Scientist: How does a small helical binder hold on to a surface that mixes acidic side chains, hydrophobic patches and exposed loop backbone? That is the problem posed by this site on Transcription elongation factor 1 homolog.

The target sequence is: TKHPPPVQMGRRKSKRKPPPKKKMTGNLDTQFTCPFCNHEKSCDVKMERTRNTGIISCSVCLEEFQTPITYLSEPVDVYSDWIDACEAANQ

The starting minibinder is: QMELIQKIQKMINQIESIMETMRSELRELEKEARKVGGGEREKIERKAKKLEKIYKKLIRIFIRRLIRLLQ

Computed backbone of the complex, before any changes:
Amino acid sequence: TKHPPPVQMGRRKSKRKPPPKKKMTGNLDTQFTCPFCNHEKSCDVKMERTRNTGIISCSVCLEEFQTPITYLSEPVDVYSDWIDACEAANQ
Amino acid sequence: QMELIQKIQKMINQIESIMETMRSELRELEKEARKVGGGEREKIERKAKKLEKIYKKLIRIFIRRLIRLLQ
Repeated sequence: TKHPPPVQMGRRKSKRKPPPKKKMTGNLDTQFTCPFCNHEKSCDVKMERTRNTGIISCSVCLEEFQTPITYLSEPVDVYSDWIDACEAANQ
Repeated sequence: QMELIQKIQKMINQIESIMETMRSELRELEKEARKVGGGEREKIERKAKKLEKIYKKLIRIFIRRLIRLLQ
């Protein structure tokens, strides 16, 4: 009575969990080129929505930046703000 | 003088690398956009325009660094 009917045929392969979706989108959504050291895919974005803050940091040179976000913000918007700040400082 | 020339070459290589990364990522987004239609396609195209603007700014940052080195 506690044995749910789990399966159809092919259960050896169907028991595999689906691949995590985030692996397919991580490079374009959350990994960016660092404006300081130019290392590709070295910058990751953390969206702390409960604190309305986006934080981006480079795993190679350890530079980081944070900026306010809204519920509509995406990781690329945090990166855009960082690049804008770098451009302004680079004048 | 040799150190300056090598540093200039490294900075030029960095700029070329950013341009190649931009081309590659925009090409991938174009491929994704061709697979869908309607609002989903428009979302990908908006992301591509946003990313292109960001990479152009990044390129300007590195070009200005090269100019400062030459001064």

Colleague: It has to cover the nonpolar patches without leaving polar groups short of partners. All the structures here, and every gain or loss in binding, are computed rather than measured. Each variant is built on the best design so far, the parent sequence, and compared with it.

Scientist: Take E32M, in the binder's first helix. The glutamate only grazes target L28.

Colleague: Predicted affinity is about level, so the parent sequence stays. Methionine also just brushes L28, probably too lightly for its hydrophobicity to matter.

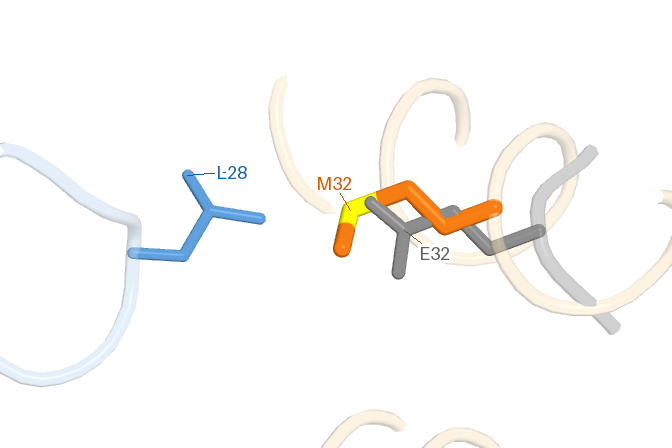
E32M beside target L28, with the old side chain gray, the new one orange and target residues blue. These views use one predicted model apiece and draw its polar contacts as dashes; only those that persist from model to model count as bonds in the text.

Scientist: In the second helix, K57 forms a salt bridge with target D84 and rests against E87. What does K57L do?

Colleague: Predicted affinity falls sharply, and no reliable bound arrangement emerges. Leucine cannot pair with a carboxylate, so it plausibly suits this acidic stretch of target helix poorly.

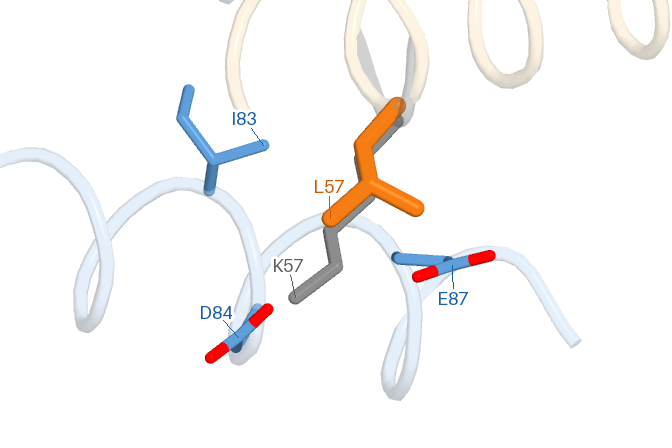
K57L with target I83, D84 and E87.

Scientist: What about E25Q, K47F, K50Y and R65Y together? Binder E25 has no steady partner, K47 and K50 form salt bridges with target D29 and D77 respectively, and R65 hydrogen-bonds to the backbone of target P35.

Colleague: The set is predicted to be very damaging, leaving the binder's placement uncertain. Trading three positive side chains for aromatic rings may cost too much polar pairing, though no single mutation can be blamed.

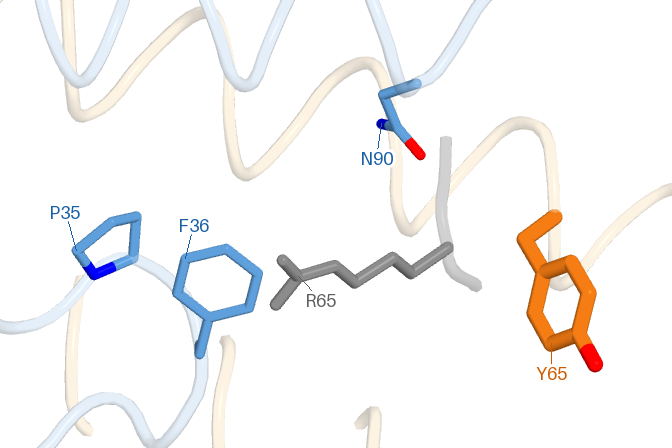
R65Y with target P35, F36 and N90, the variant laid onto the parent's pose.

Scientist: And K43R, where the binder's lysine makes no lasting contact with the target?

Colleague: It is predicted to be tolerated, with no real gain, and is not kept. Arginine finds no steady partner either, which probably explains the indifference.

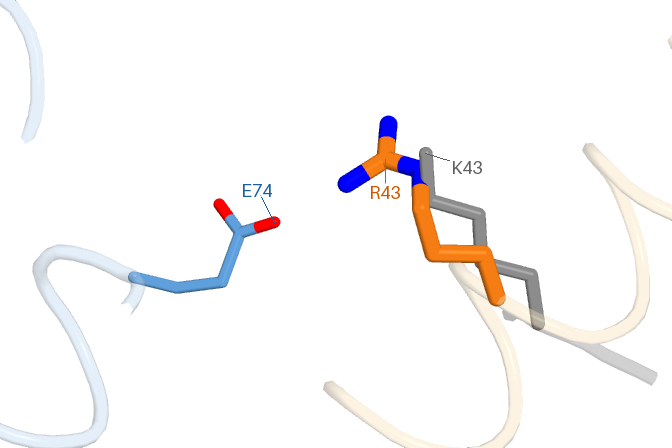
K43R with target E74.

Scientist: R68K is the opposite exchange. Binder R68 donates a hydrogen bond to the backbone of target N90.

Colleague: Predicted affinity is essentially unchanged, and the parent sequence stands. Lysine makes the same backbone bond, so either donor seems to serve.

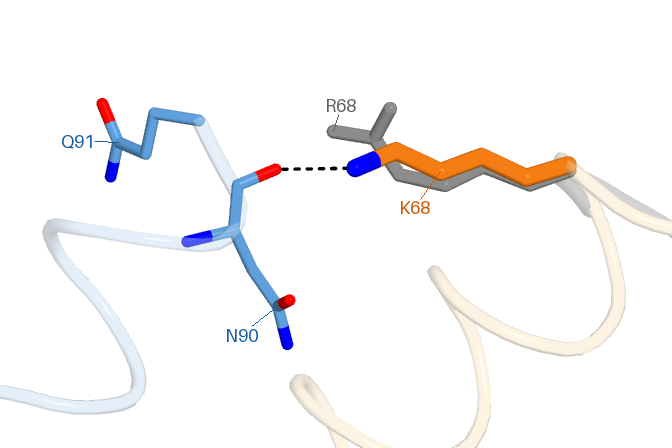
R68K with target N90 and Q91.

Scientist: Binder F62 lies against P35 and N38 in a target loop. How does F62R fare?

Colleague: It underperforms badly in silico. The arginine has no stable contact, and the binder shifts. Binder K57 gains a hydrogen bond to target S80, and R64 and R65 pair with target E87, but Q14 loses its backbone hydrogen bond with target N38, I18 leaves N38, and I54 leaves target I83. The new polar contacts apparently cannot replace a ring seated on the loop.

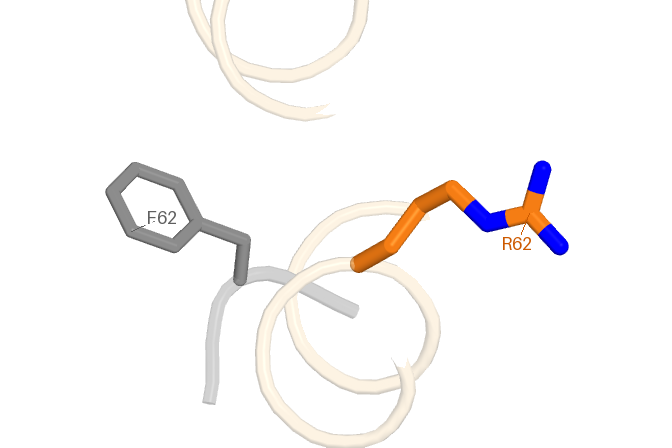
F62R, with the old binder laid onto the new pose and no target residue near enough to draw.

Scientist: What happens with I54R? The isoleucine nestles against Y79, S80 and I83 on the target helix.

Colleague: Predicted affinity is lower. The binder sits differently, with the arginine against target L28, E74 and V76 and forming a salt bridge to E74. A long, charged side chain probably fits the original patch poorly.

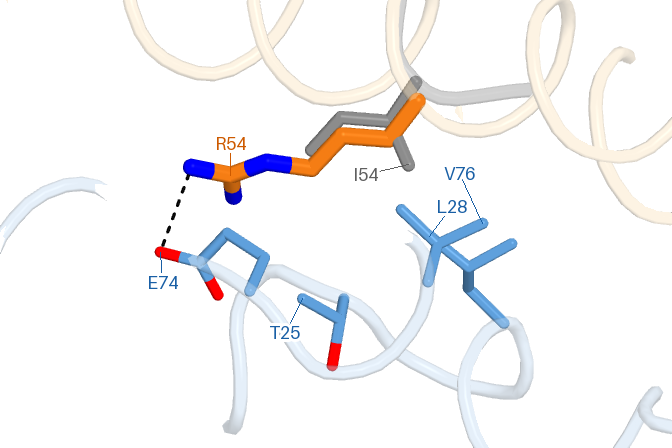
I54R with target T25, L28, E74 and V76, the old binder laid onto the new pose.

Scientist: Consider K57R, replacing the lysine that pairs with target D84 and leans on E87.

Colleague: Predicted affinity falls steeply, with no dependable docked structure. Positive charge alone therefore seems insufficient. Perhaps the broad guanidinium group does not fit where lysine's small ammonium does.

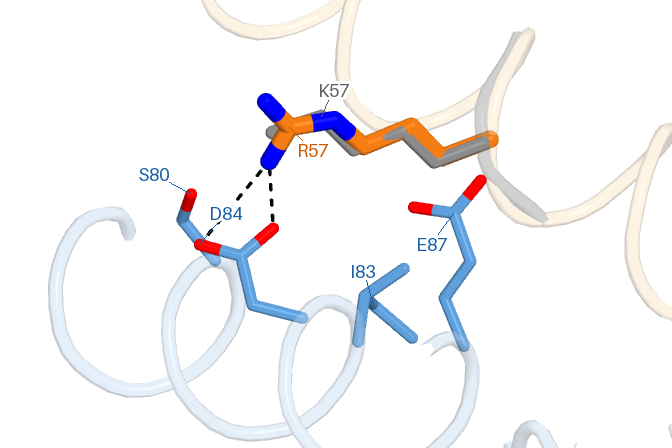
K57R with target S80, I83, D84 and E87.

Scientist: And K57N, at that same lysine beside target D84 and E87?

Colleague: That is predicted to be highly damaging too. Asparagine still touches E87, but offers D84 a hydrogen bond in place of the salt bridge. Binder K47 gains a salt bridge to target E74, while Q14 loses its backbone hydrogen bond with target N38. Taken together, the replacements suggest that this position needs both lysine's charge and its shape.

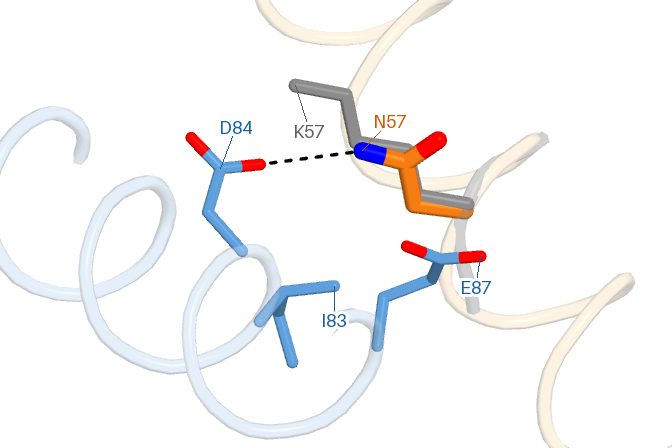
K57N with target I83, D84 and E87.

Scientist: Another variant combines E25I, E32D, R60A and I61K. Binder E25 lacks a steady contact, E32 grazes target L28, and R60 pairs with target E87. I61 sits against target C86 and E87 and has a backbone hydrogen bond with N90.

Colleague: It underperforms in silico and adopts another pose. I25 meets target L28, D32 meets target M24, A60 has no lasting partner, and K61 hydrogen-bonds to target S80 and pairs with D84. Losing the contacts around target E87 may drive the move, but the mutations' effects cannot be separated.

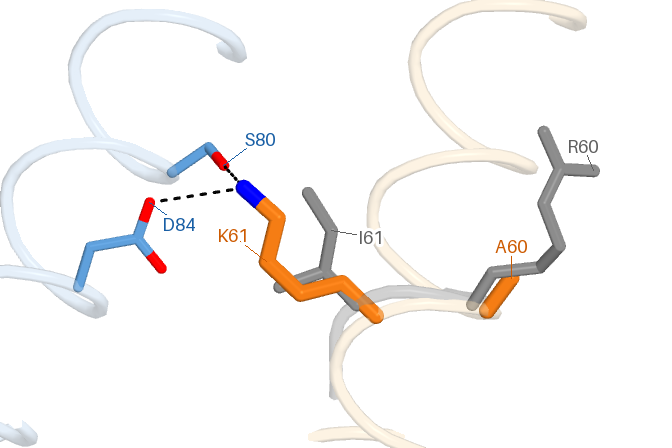
I61K and R60A with target S80 and D84, the old binder laid onto the new pose.

Scientist: What does I61F do alone, where isoleucine meets target C86, E87 and N90?

Colleague: Predicted affinity is far lower, and the complex cannot be modelled with confidence. Phenylalanine is still hydrophobic, so its bulk or flat shape may be the trouble.

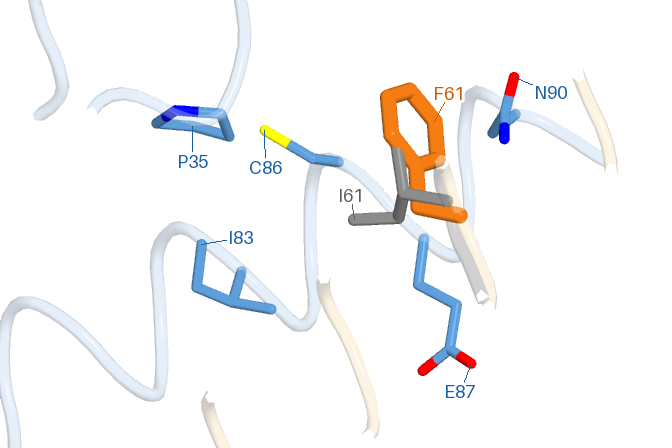
I61F with target P35, I83, C86, E87 and N90, the variant laid onto the parent's pose.

Scientist: Take I18H, I54F, K57H and R65F together. The original residues contact, in turn, target N38, the patch around Y79, the D84 and E87 pair, and the P35 backbone.

Colleague: The combination is predicted to be severely damaging, with no trustworthy pose. Losing K57 could be enough, given the single mutations there, but the other changes may contribute.

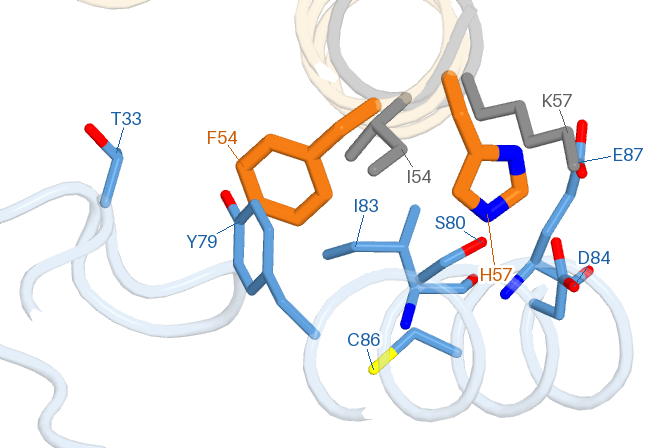
I54F and K57H with target T33, Y79, S80, I83, D84, C86 and E87, the variant laid onto the parent's pose.

Scientist: How about R65W by itself, at the arginine that bonds to the backbone of target P35?

Colleague: Predicted affinity falls a long way, and the binder has no clear placement. Tryptophan can donate a hydrogen bond, but its rigid ring probably cannot reach the carbonyl as flexible arginine does.

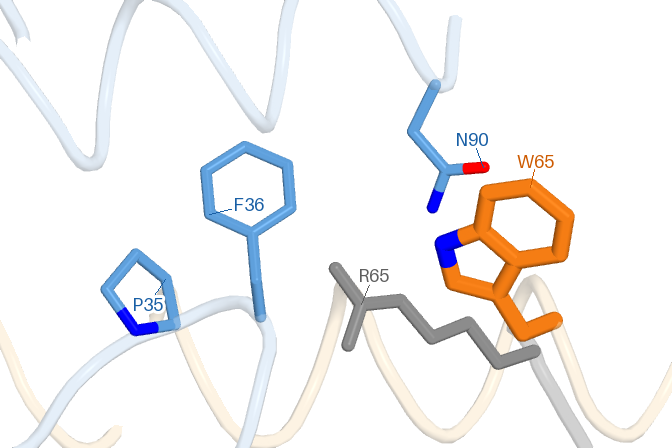
R65W with target P35, F36 and N90.

Scientist: And I61N, at the isoleucine resting on target C86 and E87?

Colleague: It underperforms heavily in silico, without a reliable bound structure. Asparagine is similar in size but polar. Alongside the phenylalanine result, this suggests a need for both moderate size and nonpolar character.

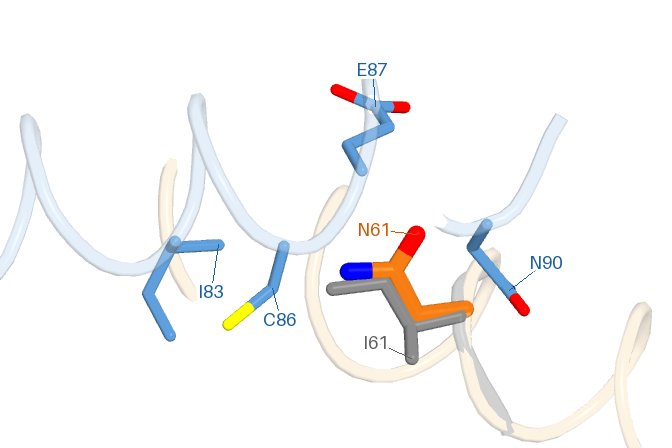
I61N with target I83, C86, E87 and N90, the variant laid onto the parent's pose.

Scientist: R65E also changes the arginine bonded to target P35. What follows?

Colleague: Predicted affinity is much lower, and the docking is again uncertain. Glutamate cannot donate a hydrogen bond to a backbone carbonyl, and it may also be repelled by this acidic site.

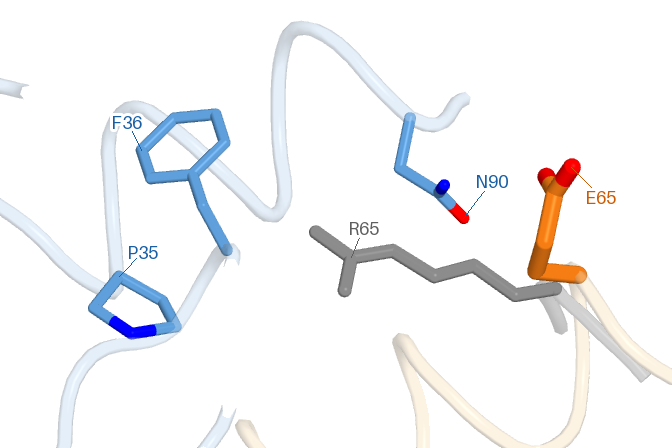
R65E with target P35, F36 and N90.

Scientist: In the first helix, binder K10 has no consistent target contact. What about K10R?

Colleague: Predicted affinity holds roughly steady, and the mutation is not carried forward. Arginine likewise has no regular partner, so the interface presumably feels little difference.

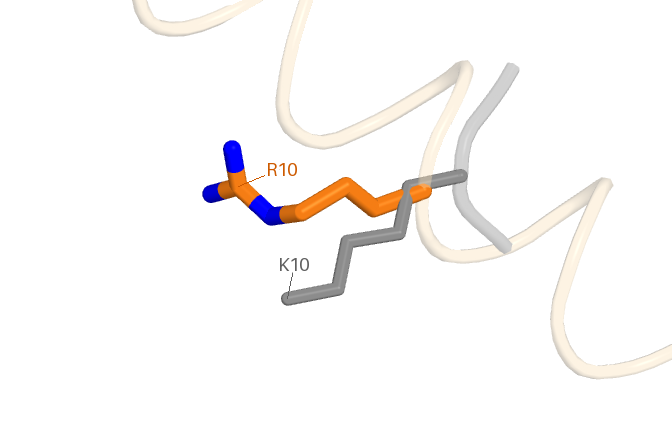
K10R, with no target residue near enough to draw.

Scientist: What does K47H do? This lysine in the second helix forms the salt bridge to target D29.

Colleague: Predicted affinity rises sharply, and this variant becomes the parent sequence. Histidine hydrogen-bonds to D29 and lies against both D29 and target V76. Elsewhere, binder T21 now presses on target E40, and binder R46 pairs with target E74. A compact ring that offers polar bonding and packing together may seat the binder better.

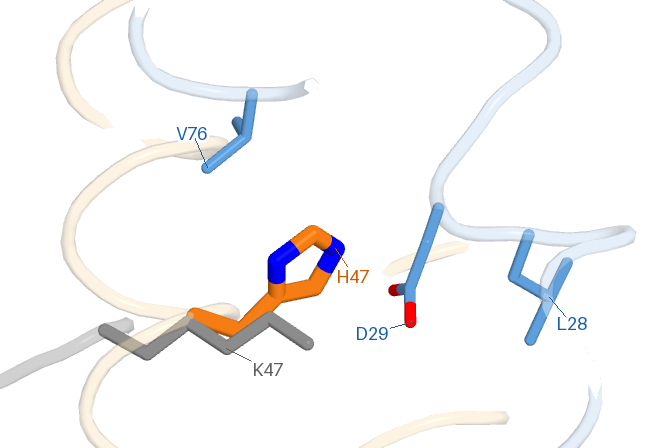
K47H with target L28, D29 and V76.

Scientist: On that parent, take L29V, K57R, F62M and R65M. Binder L29 brushes target L28, K57 engages target D84 and E87, F62 covers target P35 and N38, and R65 bonds to the P35 backbone.

Colleague: The set is predicted to be strongly damaging and yields no convincing pose, so the parent keeps only K47H. K57R was very costly alone on the earlier parent and may explain much of this, leaving the others' roles open.

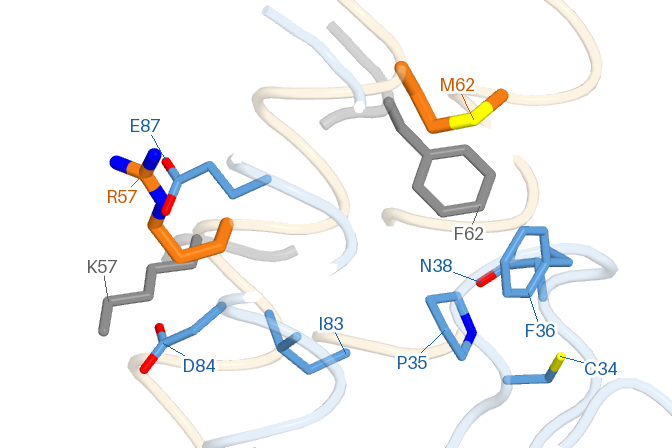
K57R and F62M with target C34, P35, F36, N38, I83, D84 and E87, the variant laid onto the parent's pose.

Scientist: What about E32M, K35R, K43R and F62W? In this parent, E32 rests on target M24, K35 has no steady contact, K43 just reaches target E74, and F62 covers target P35 and N38.

Colleague: This variant outperforms its parent in silico and replaces it. M32 skims target T25 and L28, and R35 remains without a partner. R43 forms a salt bridge with target E74 as binder R46 loses its own, and W62 lies against target F36 and N38. The larger ring may cover the loop better. E32M and K43R were neutral alone, but that was before K47H, so the gain cannot be assigned to F62W.

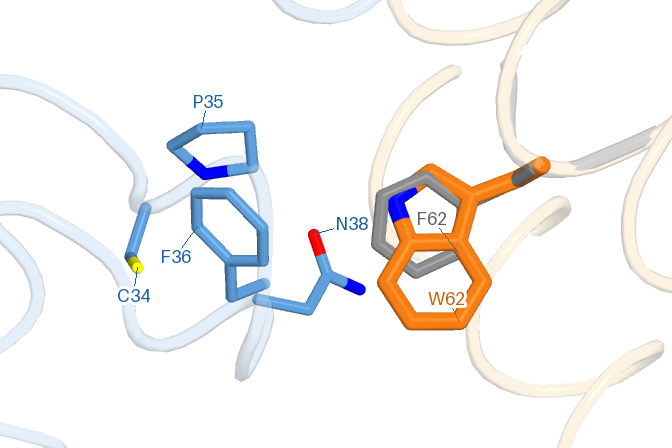
F62W with target C34, P35, F36 and N38.

Scientist: Which design comes out best overall?

Colleague: That one, carrying E32M, K35R, K43R, K47H and F62W. Its predicted affinity is far higher than the starting design's, and its interface is modelled with confidence.

Its sequence is: QMELIQKIQKMINQIESIMETMRSELRELEKMARRVGGGERERIERHAKKLEKIYKKLIRIWIRRLIRLLQ

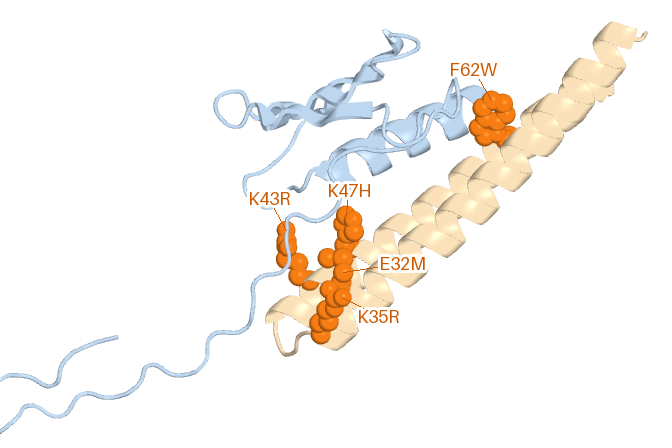
The whole final complex, with the target pale blue, the binder pale orange and side chains that differ from the start as orange spheres.

Scientist: So what does this target want from a binder?

Colleague: The predictions favor an interface carried mainly by the second helix, with an aliphatic center: I54 on target Y79, S80 and I83, and I61 on target C86 and E87. They favor an aromatic ring at binder position 62 against the loop around target N38, and histidine at 47, which in the final design rests on target L28 and V76 without the D29 hydrogen bond.

Around that center, they favor lysine at 57 for target D84, arginine at 65 for the backbone of target P35, and either arginine or lysine at 68 for the backbone of target N90. Binder R43, K50 and R60 pair with target E74, D77 and E87 respectively. Binder L58 covers target T33 and P35, while Q14, I18 and T21 hold target N38 and E40, though the individual worth of these supporting contacts is not established.

The predictions argue against arginine at 54 or 62, bulky or polar replacements at 61, and giving up K57 or R65. Even a swap that preserves charge can be costly, and new salt bridges do not appear to compensate for lost packing.